# Side-chain changes in a minibinder against a Mucorales glutaredoxin

A tyrosine on a loop, just ahead of a Cys-Pro-Tyr-Cys motif, marked the binding site on the target, a glutaredoxin domain-containing protein from Mucorales.

Target sequence: MAQVQELVEKIINENKVAVFSKSYCPYCKRAKDVLKKLGVEFFVIELDNEANGAAIQDYLQQKTGQRTVPNIFINQKHIGGCDDLLSAERSGALQKALA

Starting 67-residue minibinder: DNSLEAFSREFLREFVAKFIAKGKSLEDILQFYKDFLQDMLDDGEVTREEIEIILQRIREIFEDLTN

Predicted starting complex, target first:
């Protein structure tokens, strides 16, 4: 737990945009495509390729209330999943946060 | 977004092929997706009916790729 907490917090704090993802998840692909289209740098960790991936999801559930992927942070703030990212894009809030 | 559209046969075929290449059995692949989809079911992002359809697509894709 402490090692996972340290890793997750490091990822969130060191990256303007952090995406906790699974490589086979279509919603994760969609979220990444939105971010690519906006031309911004983002960090991706593919939890299905991590030995501690389930523990990371458990910590994210504890931290944010969301266990599902994509699990997205921008400027150290929890954005949510794919639907939340798309809503932020539609409203212009995403563009403001990335500016 | 329609979950059945997101988990299209084209999308699933790519990943079922990867699991087969790693030596996973059909039962392993089904269990992997069942576990993944359970989180989405608990959050209301998929229905049980959609899960059954997705799992059946996986069975059909596996059969196609291994015959």
């Amino acid at each position: 737990m402490a090692q996972v907490q340290e890793l997750v917090e490091k990822i969130i704090n060191e990256n303007k945009v952090a995406v906790f993802s699974k490589s086979y998840c279509p919603y994760c692909k969609r979220a990444k495509d939105v971010l690519k289209k906006l031309g911004v740098e983002f960090f991706v960790i593919e939890l299905d390729n991590e030995a501690n991936g389930a523990a990371i999801q458990d910590y994210l559930q504890q931290k944010t209330g969301q266990r599902t992927v994509p699990n997205i942070f921008i400027n150290q703030k929890h954005i949510g999943g794919c639907d939340d990212l798309l809503s932020a894009e539609r409203s212009g809030a995403l563009q403001k946060a990335l500016a | 977004d329609n979950s059945l559209e997101a988990f299209s046969r084209e999308f699933l075929r790519e990943f079922v092929a990867k699991f087969i290449a790693k030596g996973k059995s059909l039962e392993d692949i089904l269990q992997f997706y069942k576990d993944f989809l359970q989180d989405m079911l608990d959050d209301g992002e998929v229905t049980r009916e959609e899960i059954e359809i997705i799992l059946q697509r996986i069975r059909e894709i596996f059969e196609d790729l291994t015959n």

That tyrosine, the target's Tyr24, met aromatic residues from the binder's first two helices, while the binder's N-terminal loop lay against the target's Pro26 and Tyr27. All structures and effects on binding described here were computed rather than measured. Each candidate was made from, and compared with, the best design so far, called the parent.

1. Phe11Ser, Tyr33Leu and Asp43Leu together were predicted to be harmful. In the parent, Phe11 covered the target's Tyr24, Cys25 and Pro26, Tyr33 met its Tyr24, and Asp43 met its Thr68. The candidate could not be placed reliably on the target, so lost aromatic packing was only a plausible cause.

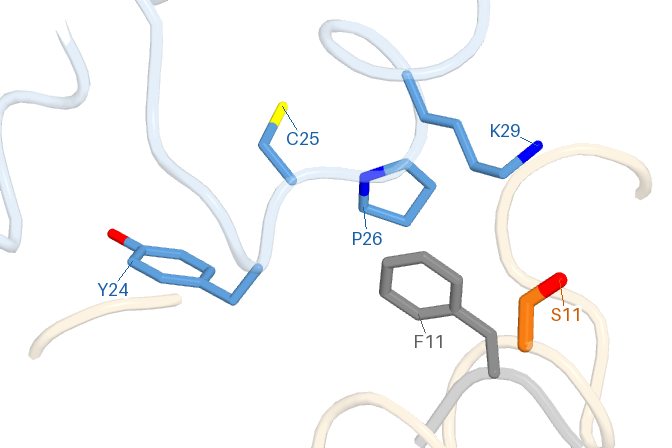
Phe11Ser beside Tyr24, Cys25, Pro26 and Lys29, with the old side chain gray, the new one orange and target residues blue. Dashes in these pictures mark polar contacts in a single prediction; some don't hold up in repeat predictions, and the text doesn't count them.

2. Phe32Ile, in helix 2, was expected to enhance affinity greatly. Both side chains rested against the target's Tyr24, so the contacts alone did not explain the gain. The smaller, branched isoleucine may have fitted better among the rings crowded around that tyrosine. This candidate became the parent.

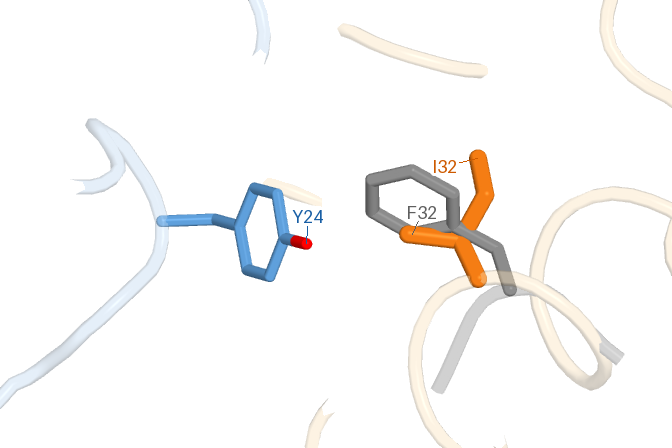
Phe32Ile beside the target's Tyr24.

3. The predicted effect of Phe36Leu, a helical turn further on, was strongly positive. Leucine kept the target's Tyr24 and Cys25 but gave up Lys22 and Val69. Meanwhile, the binder's Phe7 reached the target's Tyr27, and the binder's Tyr33 hydrogen-bonded to the Tyr24 backbone. Removing bulk probably let neighbouring side chains settle, and the mutation was kept.

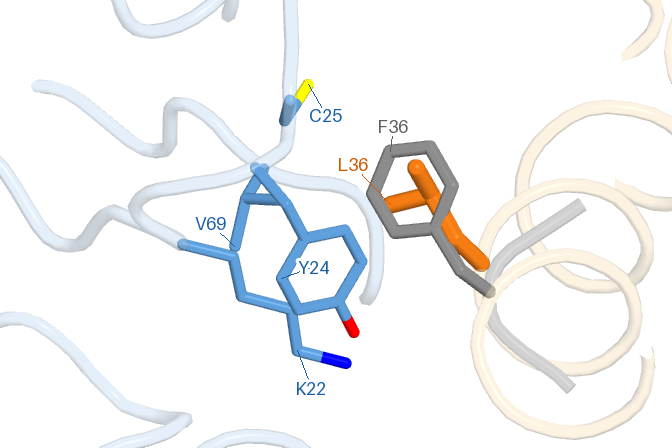
Phe36Leu with the target's Lys22, Tyr24, Cys25 and Val69.

4. Glu45Ser, in the loop after helix 2, was predicted to be harmless. Glutamate had only grazed the target's Thr68, and serine made no lasting contact, so there was apparently little to lose. The parent stayed.

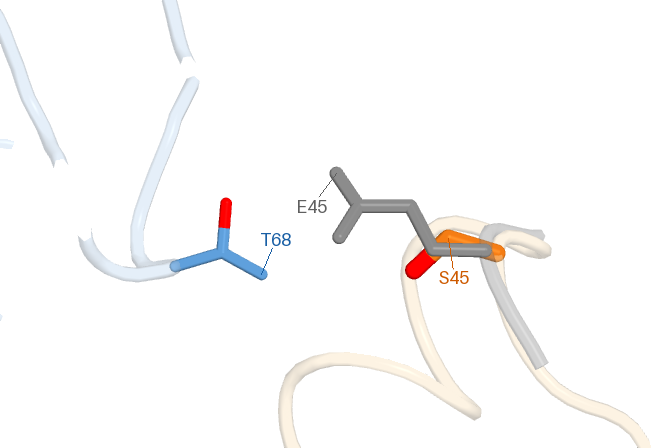
Glu45Ser near the target's Thr68.

5. Combining Phe15Leu, Asp39Thr and Glu45Ser was expected to reduce affinity. Leu15 held the target's Tyr24 but lost Ser23. Thr39 lay against the target's Arg67 and Thr68, without aspartate's salt bridge to Arg67 or hydrogen bond to Gln57. Ser45 again made no lasting contact, while the binder's Asp1 paired with the target's Arg30. Small losses may have added up, and the set was dropped.

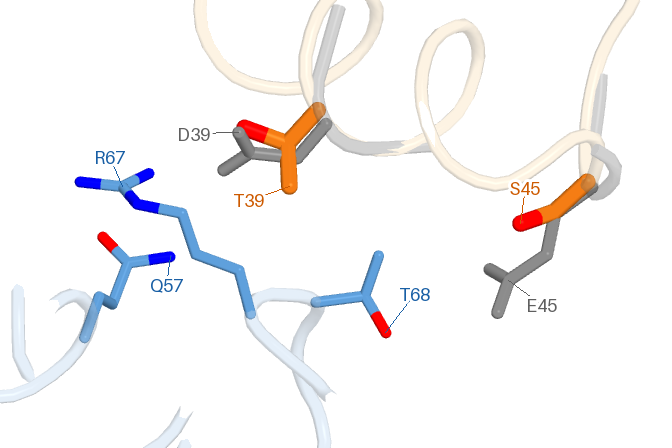
Asp39Thr and Glu45Ser with the target's Gln57, Arg67 and Thr68.

6. Asp1Ser, Ser3Pro and Asp43Ala were jointly predicted to be helpful. In the N-terminal loop, Ser1 brushed the target's Tyr27, Arg30 and Asp83, and Pro3 exchanged a hydrogen bond to Tyr27 for a light touch. On helix 2, Ala43 largely withdrew from the target's Thr68, and the binder's Glu45 now lay against that threonine and hydrogen-bonded to it. Alanine may have made room, although no mutation was tested alone. All three were carried forward.

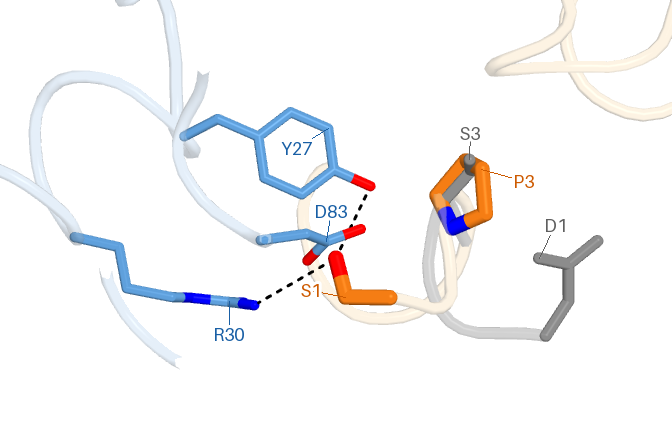
Asp1Ser and Ser3Pro near the target's Tyr27, Arg30 and Asp83, with the old binder laid onto the new pose.

7. Phe7Met, in the N-terminal loop, had a negative predicted effect and was not kept. Phenylalanine had spanned the target's Pro26 and Tyr27, whereas methionine reached only Pro26. A flexible chain seemed a poor substitute for a flat ring.

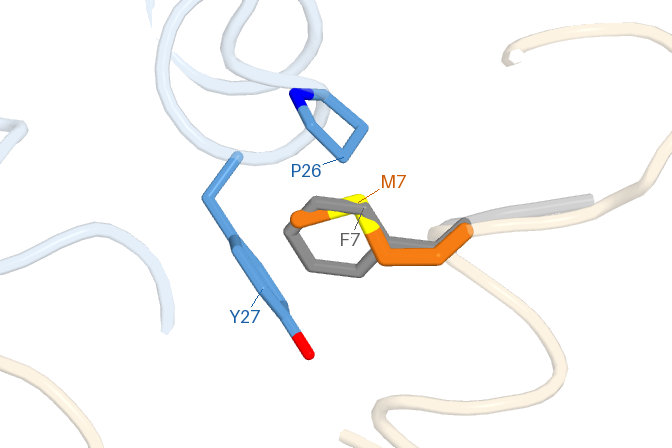
Phe7Met beside the target's Pro26 and Tyr27.

8. Phe7Leu was predicted to be harmful too. Leucine touched the target's Pro26 and Tyr27, but the binder's Ala6 lost Pro26 as its Leu12 gained it. Together with methionine, this suggested that the ring's shape mattered beyond hydrophobicity. Phe7 stayed.

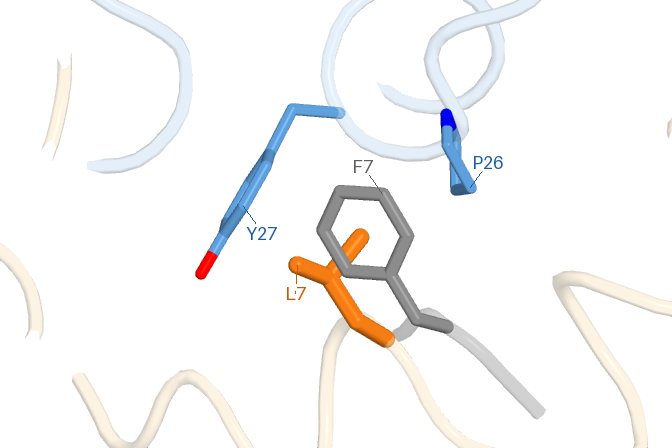
Phe7Leu beside the target's Pro26 and Tyr27.

9. Pro3Ala, Phe15Ala and Gln31Glu left predicted binding about the same. Position 3 still skimmed the target's Tyr27, and position 31 remained off the interface. Ala15, in helix 1, lost the target's Ser23 and Tyr24, while the binder's Asp35 formed a salt bridge with the target's Lys22. Either the ring contributed little or its loss was offset. The parent was retained.

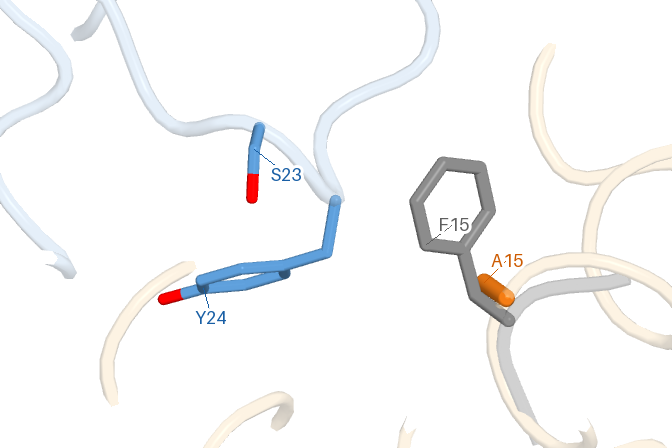
Phe15Ala near the target's Ser23 and Tyr24.

10. For Ser1Glu, Leu36Met and Ala43Thr, the predicted effect was negative. Glu1 formed a salt bridge with the target's Arg30, Met36 added the target's Lys22, and Thr43 only grazed its Thr68. However, the binder's Tyr33 lost its hydrogen bond to the Tyr24 backbone, and its Glu45 let go of Thr68. The new contacts apparently did not repay these losses, and none of the mutations was kept.

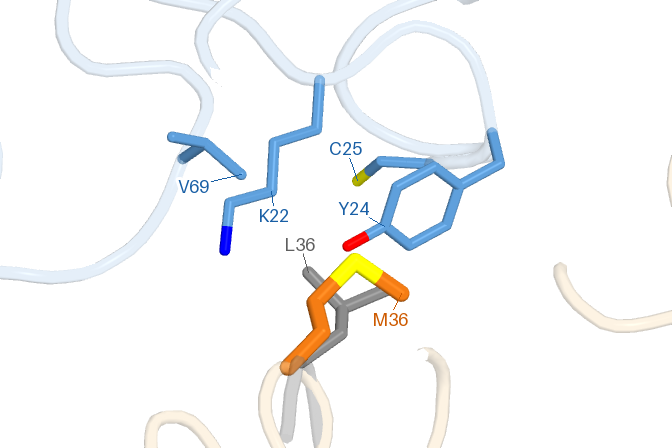
Leu36Met with the target's Lys22, Tyr24, Cys25 and Val69.

11. Ala43Lys was expected to reduce affinity. Lysine lay along the target's Thr68 and hydrogen-bonded to it, but the binder's Glu45 lost those same interactions. The two positions seemed to compete for the threonine, which would favor a small residue at 43. Alanine stayed.

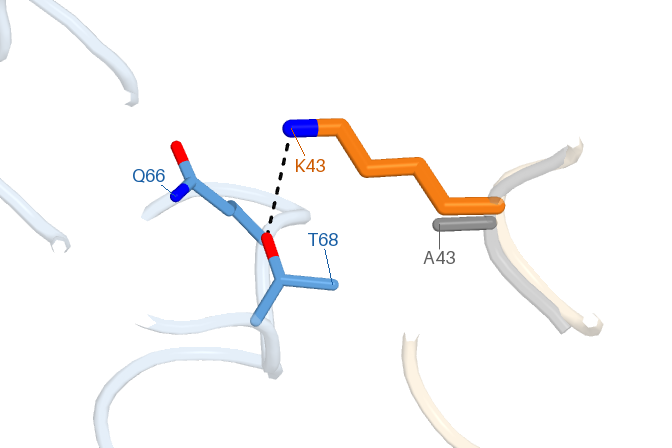
Ala43Lys with the target's Gln66 and Thr68.

12. Ser1Tyr, Phe7Arg and Phe15Tyr were predicted to be very harmful and were discarded. Tyr1 made no lasting contact, and Tyr15 kept the target's Ser23 and Tyr24. Arg7 left Pro26 and Tyr27 for a salt bridge with the target's Asp33. The binder shifted: its Ala6 lost Pro26 and Tyr27, its Asp39 lost the bond to Gln57, and its Val46 and Ile54 moved onto Tyr27. Putting a charge at hydrophobic position 7 was the likeliest cause, though it was not isolated.

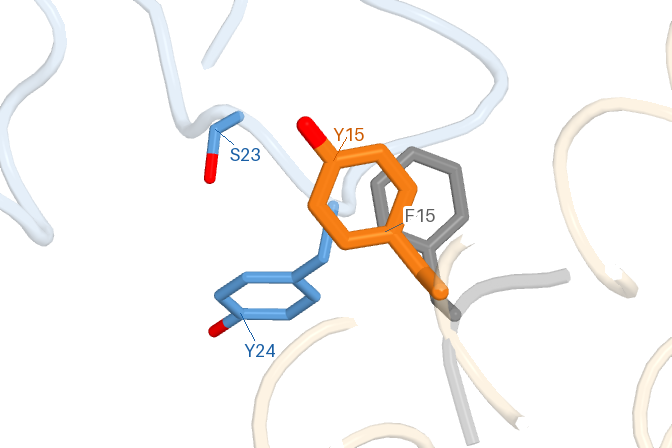
Phe15Tyr beside the target's Ser23 and Tyr24.

13. Ala6Ile had a neutral predicted effect. Isoleucine kept the target's Pro26 and Tyr27 and extended to Arg30, while the binder's Ser1 settled against Tyr27. This loop position seemed to have room for bulk without rewarding it, and the parent stayed.

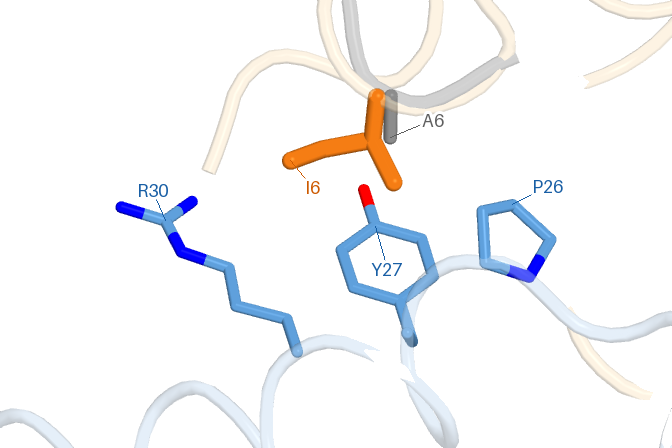
Ala6Ile with the target's Pro26, Tyr27 and Arg30.

14. Phe11Ile, Phe15Val and Phe19Val, all in helix 1, were expected to reduce affinity. Phe11 had covered the target's Tyr24, Cys25, Pro26 and Lys29, but isoleucine reached only Pro26. Val15 kept just Tyr24, Val19 lost it, and the binder's Ala6 left Pro26. The helix had probably shed too much packing surface, and the set was dropped.

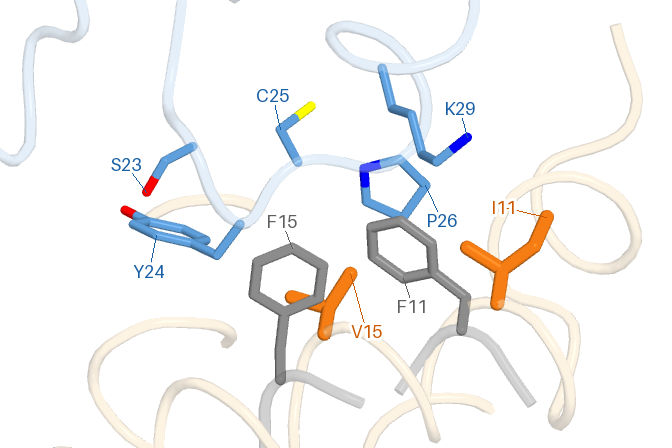
Phe11Ile and Phe15Val with the target's Ser23, Tyr24, Cys25, Pro26 and Lys29.

15. Phe15Val alone was predicted to be harmless. Valine held the target's Tyr24 without Ser23, and the binder's Glu5 gained a salt bridge to the target's Arg30. The previous candidate's loss therefore probably involved position 11, position 19 or both. The parent was unchanged.

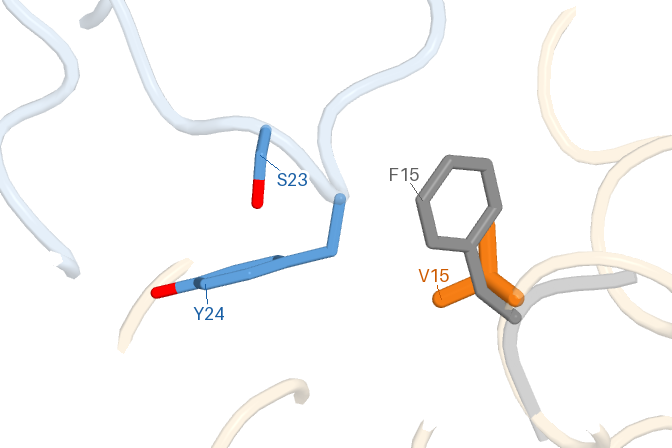
Phe15Val beside the target's Ser23 and Tyr24.

16. Asp39Val, in helix 2, made little predicted difference and was not adopted. Valine replaced the salt bridge to the target's Arg67 and the hydrogen bond to Gln57 with packing against Arg67 and Thr68. The binder's Glu45 also lost its hydrogen bond to Thr68. Surface polar interactions compete with water, which may explain why these were replaceable.

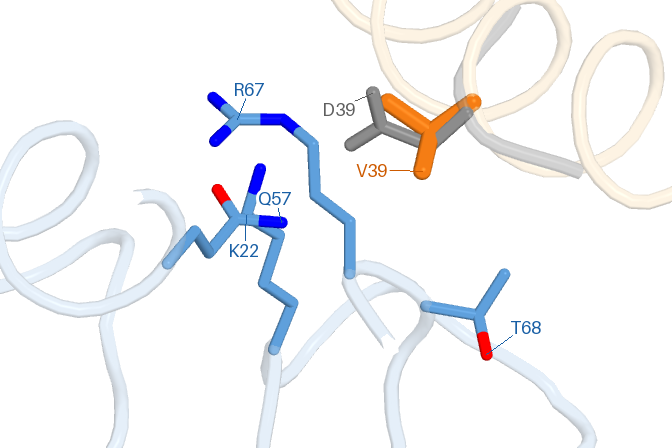
Asp39Val with the target's Lys22, Gln57, Arg67 and Thr68.

17. Phe15Ser was expected to leave affinity about unchanged. Serine scarcely reached the target's Tyr24. The binder's Tyr33 lost its hydrogen bond to that residue, while the backbone of its Ile32 gained one. The ring at 15 again looked dispensable, but the parent stayed.

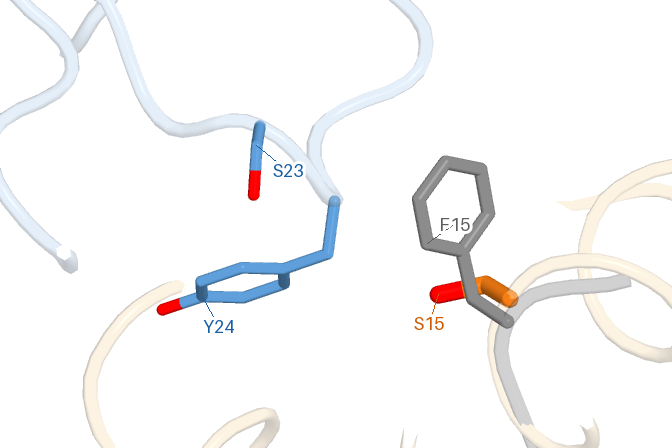
Phe15Ser near the target's Ser23 and Tyr24.

18. Asn2Met was predicted to be harmless and was not kept. A light touch on the target's Tyr27 became a hydrogen bond from the Met2 backbone, while the binder's Glu45 lost its hydrogen bond to the target's Thr68. These changes may have cancelled or simply mattered little.

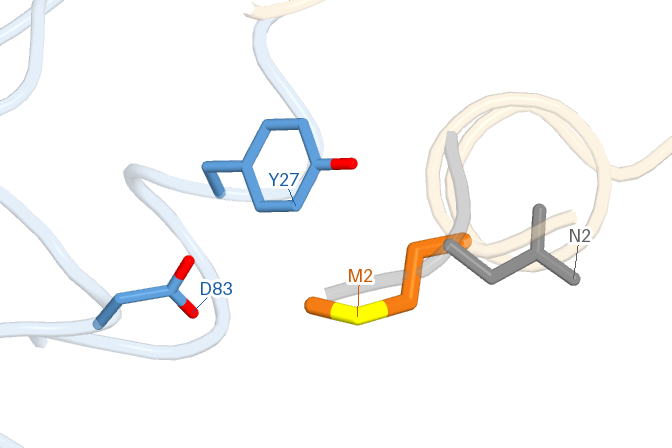
Asn2Met near the target's Tyr27 and Asp83.

The best design overall was candidate 6, which carried Asp1Ser, Ser3Pro, Phe32Ile, Phe36Leu and Asp43Ala. It was predicted to bind far better than the start, with a confidently modelled interface.

Final sequence: SNPLEAFSREFLREFVAKFIAKGKSLEDILQIYKDLLQDMLDAGEVTREEIEIILQRIREIFEDLTN

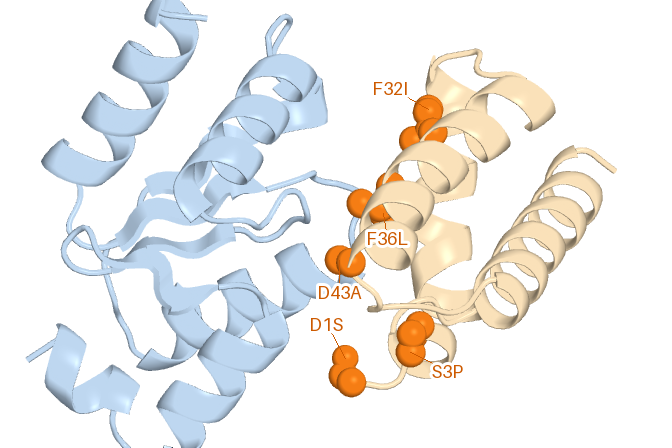
The final complex, with the target pale blue, the binder pale orange and side chains that differ from the start as orange spheres.

The predictions favored a binder that wrapped the target's Tyr24 to Tyr27 in hydrophobic side chains of suitable size. On helix 2, that meant isoleucine at 32 and leucine at 36 in place of phenylalanines, with Tyr33 alongside. They favored phenylalanine at binder position 7, against the target's Pro26 and Tyr27, and probably at 11, although 11 and 19 were changed only in combination. Near the target's Thr68, they preferred a small residue at binder position 43, apparently leaving room for Glu45.

Binder positions 2, 6, 15 and 39 tolerated the single mutations tried. The predictions argued against replacing the ring at 7, shrinking the helix 1 aromatics together, or placing a long side chain at 43. An added salt bridge or hydrogen bond was no reliable sign of better predicted binding.